# Shaping a minibinder for an actinomycete nucleoid-associated protein

The target is the nucleoid-associated protein SAMN05421810_10366 from Actinomycetes, possibly just one domain of it. Its site is mostly helical and mixes leucines, methionines and alanines with many glutamines.

Target sequence: MPDMQQILQQAQKMQEQLLAAQQELAETEVTGSAGGGLVTATVSGGLELKSLAIDPKVVDPEDTETLADLVVAAVRDATASAQKLTEEKLGPLAGGLGGGMPDLGGLGLPGQ

The starting minibinder has 72 residues: SEAMKERLQRKIRERVEDLKAIRRRLRTPKKKEITRMIIGFLQQALEIINTEEGLRLILRVAELSVPILKNQ

A model of the two together, with the target as the first chain:
């Protein structure tokens, strides 16, 4: 049966893991691309768009639709990579809650 | 004080409702599992923790969890 000290220790560890994850995600940048590299987007782990790199070859005042499509695609690609990074950084937390730290299992959680 | 503890408990419950809403929007089973485990922990902690300092710690966990999981 978990007691107050065990729960507070688990909370402290969880706080540390969440803070570390938040800091690492904010500091990490990931890229995505479209058109074979003609447009490259950079986002943070927190999904903030940081920059776009656009090859002049796709800049055509008479065809802005192609550029817009490539930008959307590059941002989607970068976003997918950033979401995967978030999953990787939260993995230790799941291990601490269910697989790596039996104290939380003793809290009577049904799992899901 | 009892009034402060009650305020902290209310704030924690509000964050739990935020996490439940976030969990409904998550698409990855692993992210849903992590969110469910955090919700369960916070709910159980509310039943056991009765000190102001402990409730502040639990609230801090809840407050950190929301933005991290919301950006999924």
């Amino acid at each position: 049966m978990p007691d107050m000290q065990q729960i507070l220790q688990q909370a402290q560890k969880m706080q540390e893991q969440l803070l570390a994850a938040q800091q690492e995600l904010a500091e990490t940048e990931v890229t995505g691309s479209a058109g074979g590299g003609l447009v490259t987007a950079t986002v943070s782990g927190g999904l903030e768009l940081k920059s776009l790199a656009i090859d002049p070859k796709v800049v055509d005042p008479e065809d802005t639709e192609t550029l817009a499509d490539l930008v959307v695609a590059a941002v989607r690609d970068a976003t997918a990579s950033a979401q995967k990074l978030t999953e990787e950084k939260l993995g230790p937390l799941a291990g601490g809650l269910g697989g790596g730290m039996p104290d939380l299992g003793g809290l009577g959680l049904p799992g899901q | 004080s009892e009034a402060m503890k009650e305020r902290l408990q209310r704030k924690i419950r509000e964050r739990v409702e935020d996490l439940k809403a976030i969990r409904r929007r998550l698409r990855t089973p692993k992210k849903k599992e992590i969110t469910r485990m955090i919700i369960g922990f916070l709910q159980q902690a509310l039943e056991i923790i009765n000190t102001e300092e402990g409730l502040r710690l639990i609230l801090r966990v809840a407050e950190l969890s929301v933005p991290i999981l919301k950006n999924q």

All structures and binding effects here come from a structure prediction model, and none was measured in a lab. Each candidate edits the parent sequence, meaning the best binder so far.

## 1. L64F

Binder Leu64, in helix 3, rests against target Gln15, Leu18 and Leu19. What does an aromatic ring do here?

Result: Predicted binding is far weaker, with no reliable bound arrangement. The ring may be too bulky for this patch.

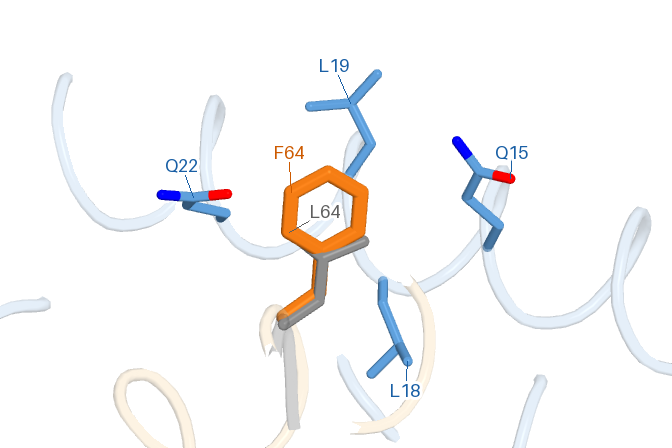
L64F beside target Gln15, Leu18, Leu19 and Gln22, with the old side chain gray, the new one orange and target residues blue. These views use one predicted model apiece and draw its polar contacts as dashes; the text follows the consensus of the predictions, so the two can differ.

## 2. I34F + L64H

Binder Ile34, in helix 2, touches target Leu90 and Ala94, while binder Leu64 meets target Gln15, Leu18 and Leu19. What if both become rings?

Result: Computed binding goes down sharply, and the binder's placement is uncertain. Crowding or histidine's polarity could be responsible, but the edits cannot be separated.

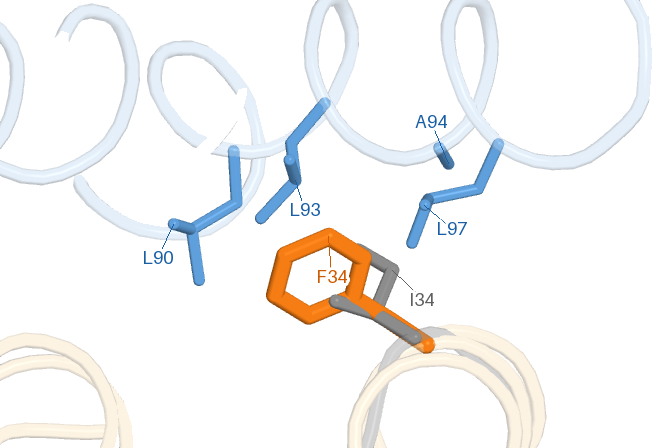
I34F overlaid on the parent's pose, near target Leu90, Leu93, Ala94 and Leu97.

## 3. L57E + L64E

Binder Leu57 lies against target Ala11, Gln12 and Gln15, and binder Leu64 continues the strip to target Leu19. How do two glutamates fare on this face of helix 3?

Result: The candidate ranks far worse and yields no dependable complex. Burying negative charge against an uncharged surface is probably costly.

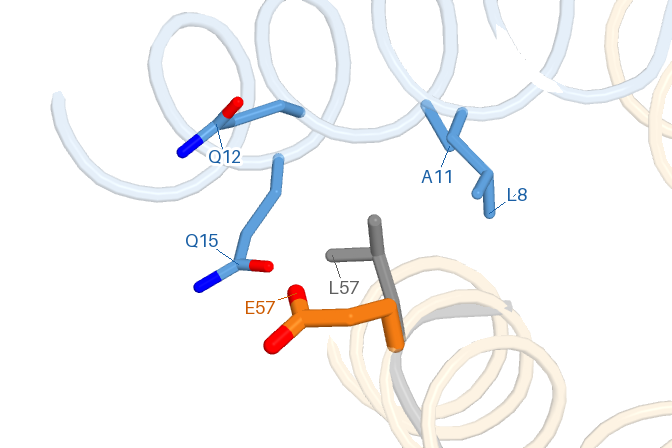
L57E overlaid on the parent's pose, near target Leu8, Ala11, Gln12 and Gln15.

## 4. Q72K

The binder's last residue, Gln72, hydrogen-bonds to the backbone of target Gln83 and touches target Thr86. What changes with lysine?

Result: Predicted binding is about the same, and the edit is not kept. Lysine only grazes target Gln83, so the lost hydrogen bond seems to matter little.

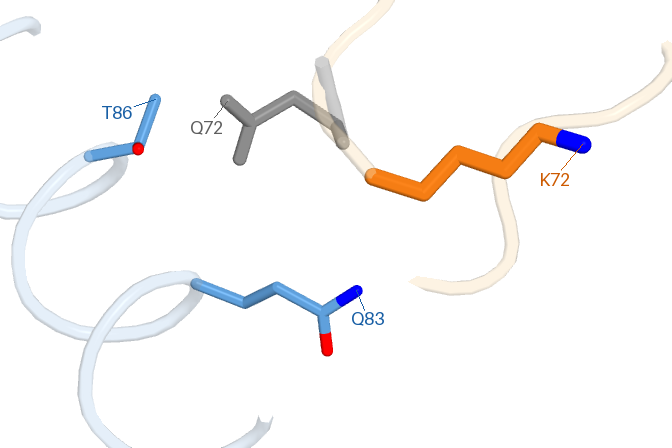
Q72K with target Gln83 and Thr86.

## 5. I49L

Binder Ile49, in the loop after helix 2, contacts target Met4, Ile7 and Leu8. Does swapping in its isomer, leucine, matter?

Result: The edit is predicted to weaken binding greatly, leaving no trustworthy placement. Both residues are hydrophobic and equally large, so the position of the branch probably matters.

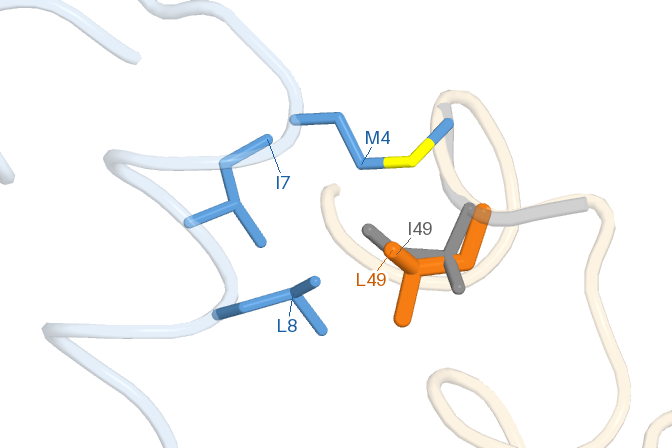
I49L overlaid on the parent's pose, near target Met4, Ile7 and Leu8.

## 6. L57S

Binder Leu57 covers target Ala11, Gln12 and Gln15. What happens with a small, polar serine?

Result: Computed binding goes down, and the complex is poorly defined. Serine likely offers too little nonpolar surface to cover this stretch of helix.

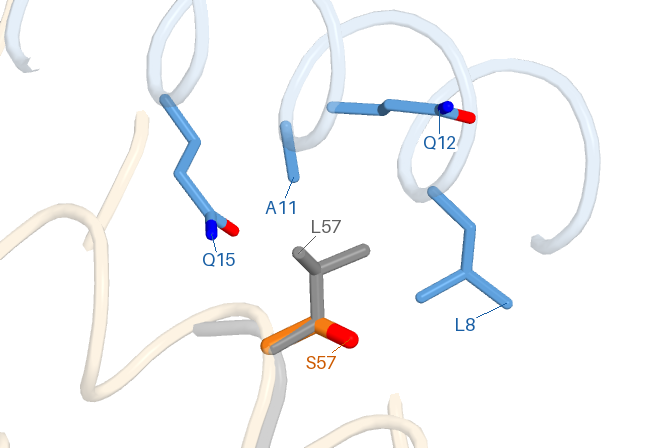
L57S with target Leu8, Ala11, Gln12 and Gln15.

## 7. L57E

What does glutamate alone do in place of binder Leu57, opposite target Ala11, Gln12 and Gln15?

Result: Predicted binding is much weaker, again without a reliable complex, so this edit does damage even without L64E. The drop exceeds serine's, suggesting that charge adds a penalty beyond lost hydrophobic contact.

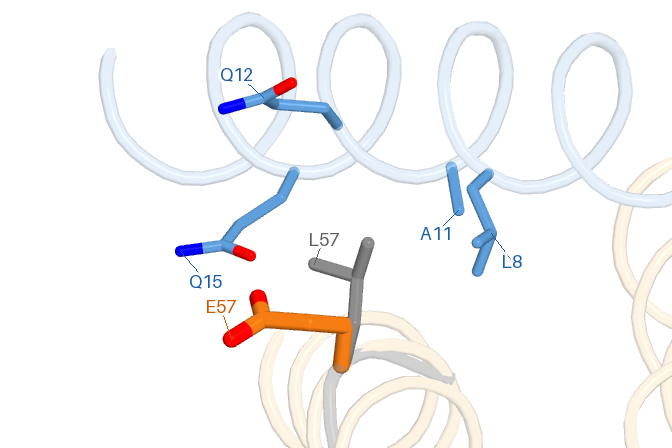
L57E superimposed on the parent's pose, beside target Leu8, Ala11, Gln12 and Gln15.

## 8. I49V

Binder Ile49 sits among target Met4, Ile7 and Leu8. How does valine, one carbon smaller, compare?

Result: Predicted binding is stronger, and this becomes the parent sequence. Valine keeps target Met4 and Leu8 but lets go of Ile7. Like isoleucine and unlike leucine, it branches right next to the backbone, a shape this loop appears to prefer.

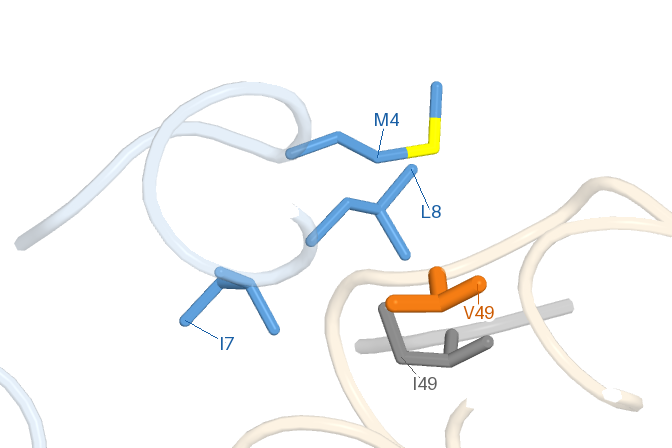
I49V with target Met4, Ile7 and Leu8.

## 9. A45M + V61F

Binder Ala45, in helix 2, brushes target Ile7, and binder Val61, in helix 3, meets target Ala11, Met14 and Gln15. What if both grow?

Result: The candidate ranks about level and is not adopted. The binder sits differently, with its Met45 on target Gln15 and its Phe61 on target Ile7, Gln10, Ala11 and Met14. The shift may accommodate the added bulk.

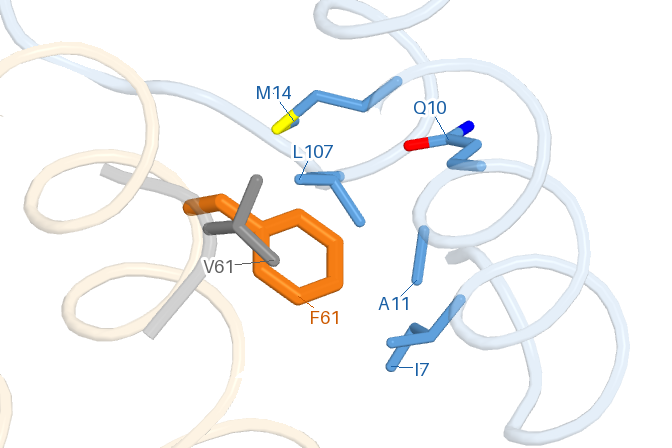
V61F with the old binder laid onto the new pose, near target Ile7, Gln10, Ala11 and Met14.

## 10. M37Q

Binder Met37, in helix 2, leans on target Leu97. What does a polar residue of similar length do?

Result: Computed binding holds steady, and methionine stays. Glutamine also reaches target Leu97, perhaps through its nonpolar stem.

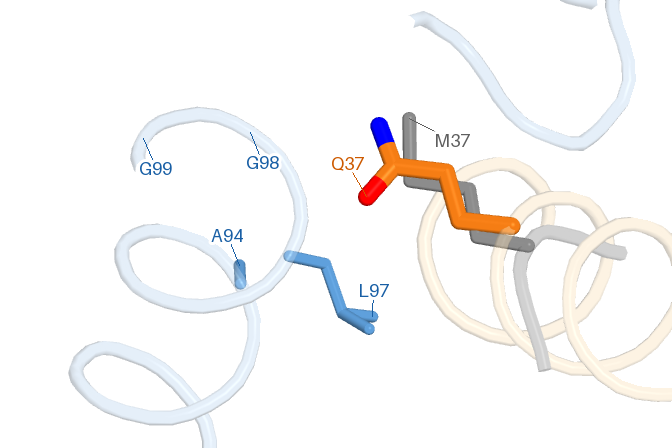
M37Q with target Ala94, Leu97, Gly98 and Gly99.

## 11. N50D + P67A

Binder Asn50, in a loop, skims target Met4, while binder Pro67, in helix 3, has no consistent target contact. What do aspartate and alanine bring?

Result: Computed binding goes up, and both edits join the parent sequence. Binder Asp50 still skims target Met4, and binder Ala67 just reaches target Gln22, which hardly explains the gain. Removing proline may steady the helix, but neither edit is tested alone.

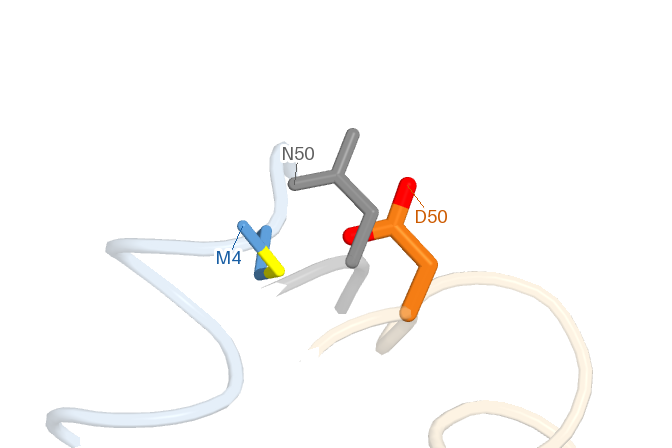
N50D with target Met4.

## 12. R27E

Binder Arg27 sits in a loop without a regular target partner. Does reversing its charge matter?

Result: The ranking hardly moves, so arginine remains. Glutamate finds no lasting contact either, as expected outside the interface.

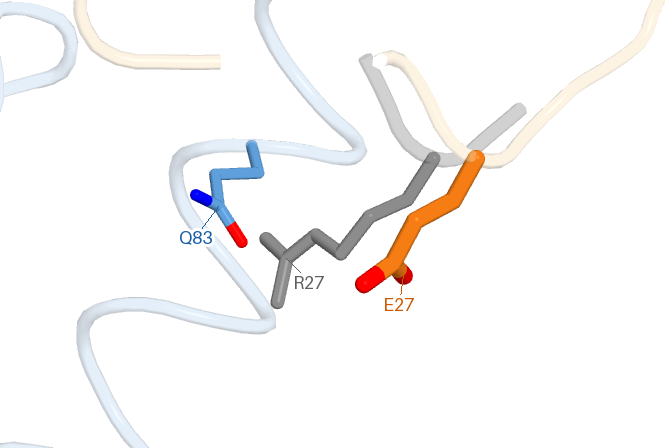
R27E with target Gln83.

## 13. K30N + I38L

In helix 2, binder Lys30 touches target Glu87, and binder Ile38 touches target Leu93. How do asparagine and leucine compare?

Result: The pair is predicted to weaken binding severely, and no clear bound arrangement emerges. Losing a charge attraction or moving a side-chain branch could each contribute.

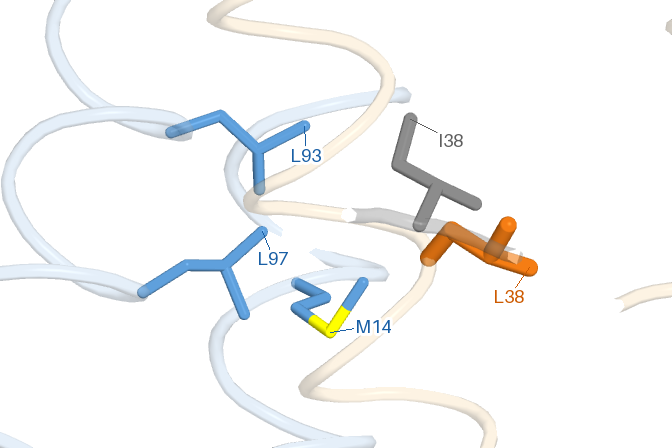
I38L overlaid on the parent's pose, near target Met14, Leu93 and Leu97.

## 14. K31L

Binder Lys31, in helix 2, hydrogen-bonds to the backbone of target Gln83 and lies against target Glu87. What happens with leucine?

Result: The edit is predicted to strengthen binding and is carried forward. Leucine gives up the hydrogen bond but nestles against target Thr86 and Glu87, while binder Leu69 gains contact with target Leu90. Snug nonpolar packing seems worth more here than the charge.

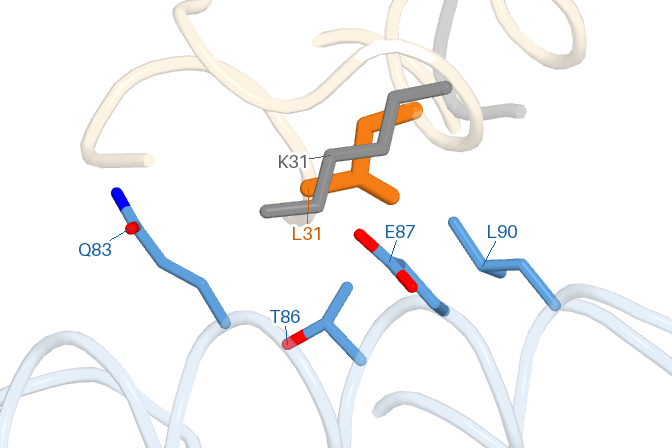
K31L with target Gln83, Thr86, Glu87 and Leu90.

## 15. M37Q

Binder Met37 now contacts target Ala94 as well as Leu97. How does glutamine fare in this setting?

Result: Predicted binding is again essentially unchanged, and the edit is left out. Glutamine only brushes target Ala94 and Gly99, suggesting that methionine's contacts are dispensable.

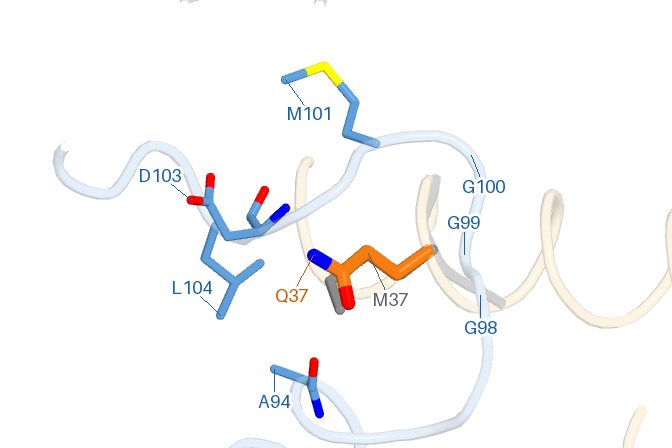
M37Q with target residues including Ala94, Gly98, Gly99 and Met101.

## 16. K30H

Binder Lys30 rests on target Glu87. What does histidine do in its place?

Result: The candidate ranks about the same, so lysine stays. Histidine keeps the contact although it is usually neutral, so a full positive charge seems unnecessary.

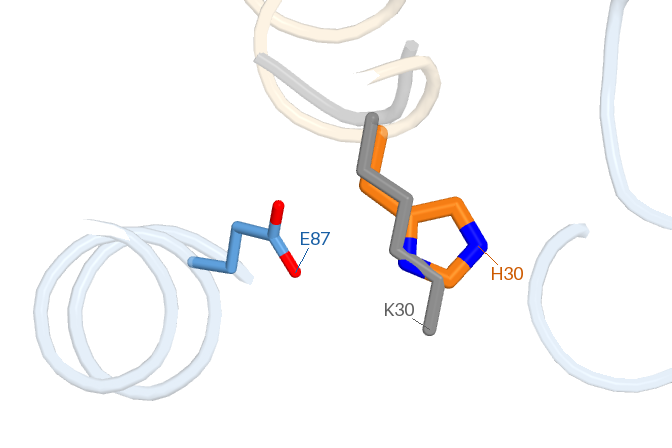
K30H with target Glu87.

## 17. E33D + S65T

Binder Glu33, in helix 2, has no persistent target contact, and binder Ser65, in helix 3, grazes target Leu18. Do two conservative swaps register?

Result: Computed binding stays level, and neither is kept. Both positions remain peripheral. Binder Ile38 picks up target Met14, without evident benefit.

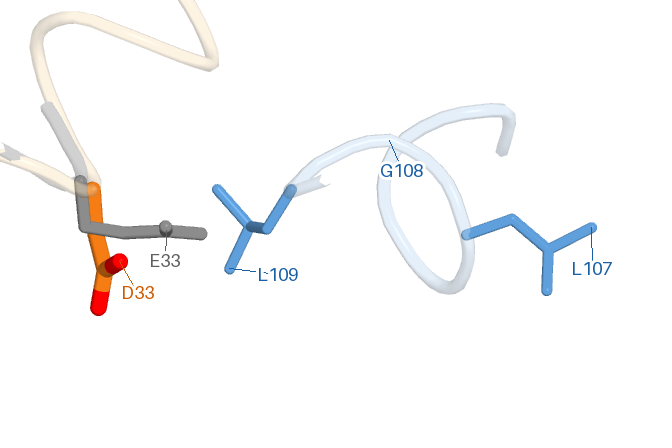
E33D with target Leu107, Gly108 and Leu109.

## 18. S65A

What if binder Ser65, in light contact with target Leu18, loses its hydroxyl?

Result: Predicted binding is similar, and the parent sequence stands. Alanine makes the same glancing contact, and binder Ile38 again meets target Met14. The hydroxyl appears unimportant.

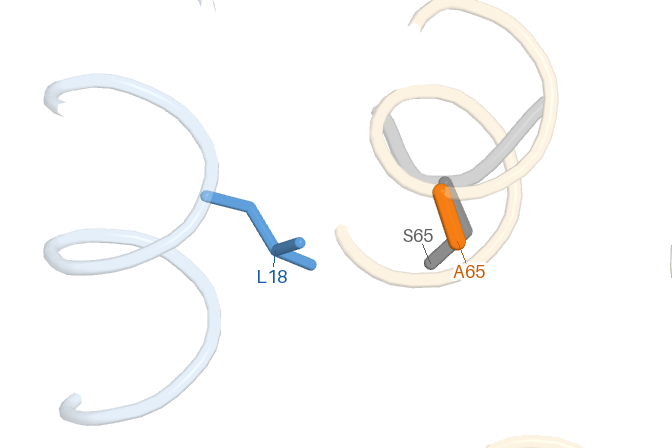
S65A with target Leu18.

## What this target wants from a binder

The best design is candidate 14, carrying K31L + I49V + N50D + P67A. It ranks far better than the start, and its modelled interface is well defined.

Final sequence: SEAMKERLQRKIRERVEDLKAIRRRLRTPKLKEITRMIIGFLQQALEIVDTEEGLRLILRVAELSVAILKNQ

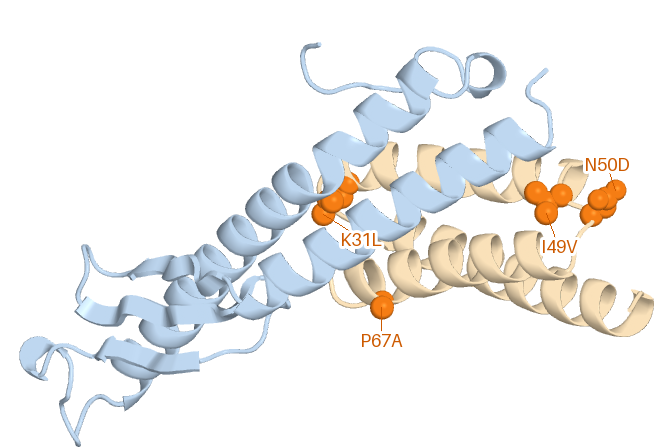
The final complex, with the target pale blue, the binder pale orange and side chains that differ from the start as orange spheres.

The predictions favor a hydrophobic face spanning two binder helices. On helix 3, Leu57, Val61, Leu64 and Ile68 follow the target from Ala11 to Gln22. On helix 2, Leu31, Ile34 and Ile38 cover the target from Thr86 to Leu93. Binder Phe41, never edited, bridges the two regions by touching target Met14 and Leu97.

They also favor leucine at binder positions 31, 57 and 64, a compact valine at 49, and Asp50 together with Ala67. Binder positions 27, 33, 37, 65 and 72 tolerate the swaps tried. The predictions argue against serine or glutamate at 57, phenylalanine at 64, leucine at 49, and the pairs I34F + L64H and K30N + I38L. On this surface, the shape of a side chain appears to matter alongside its hydrophobicity.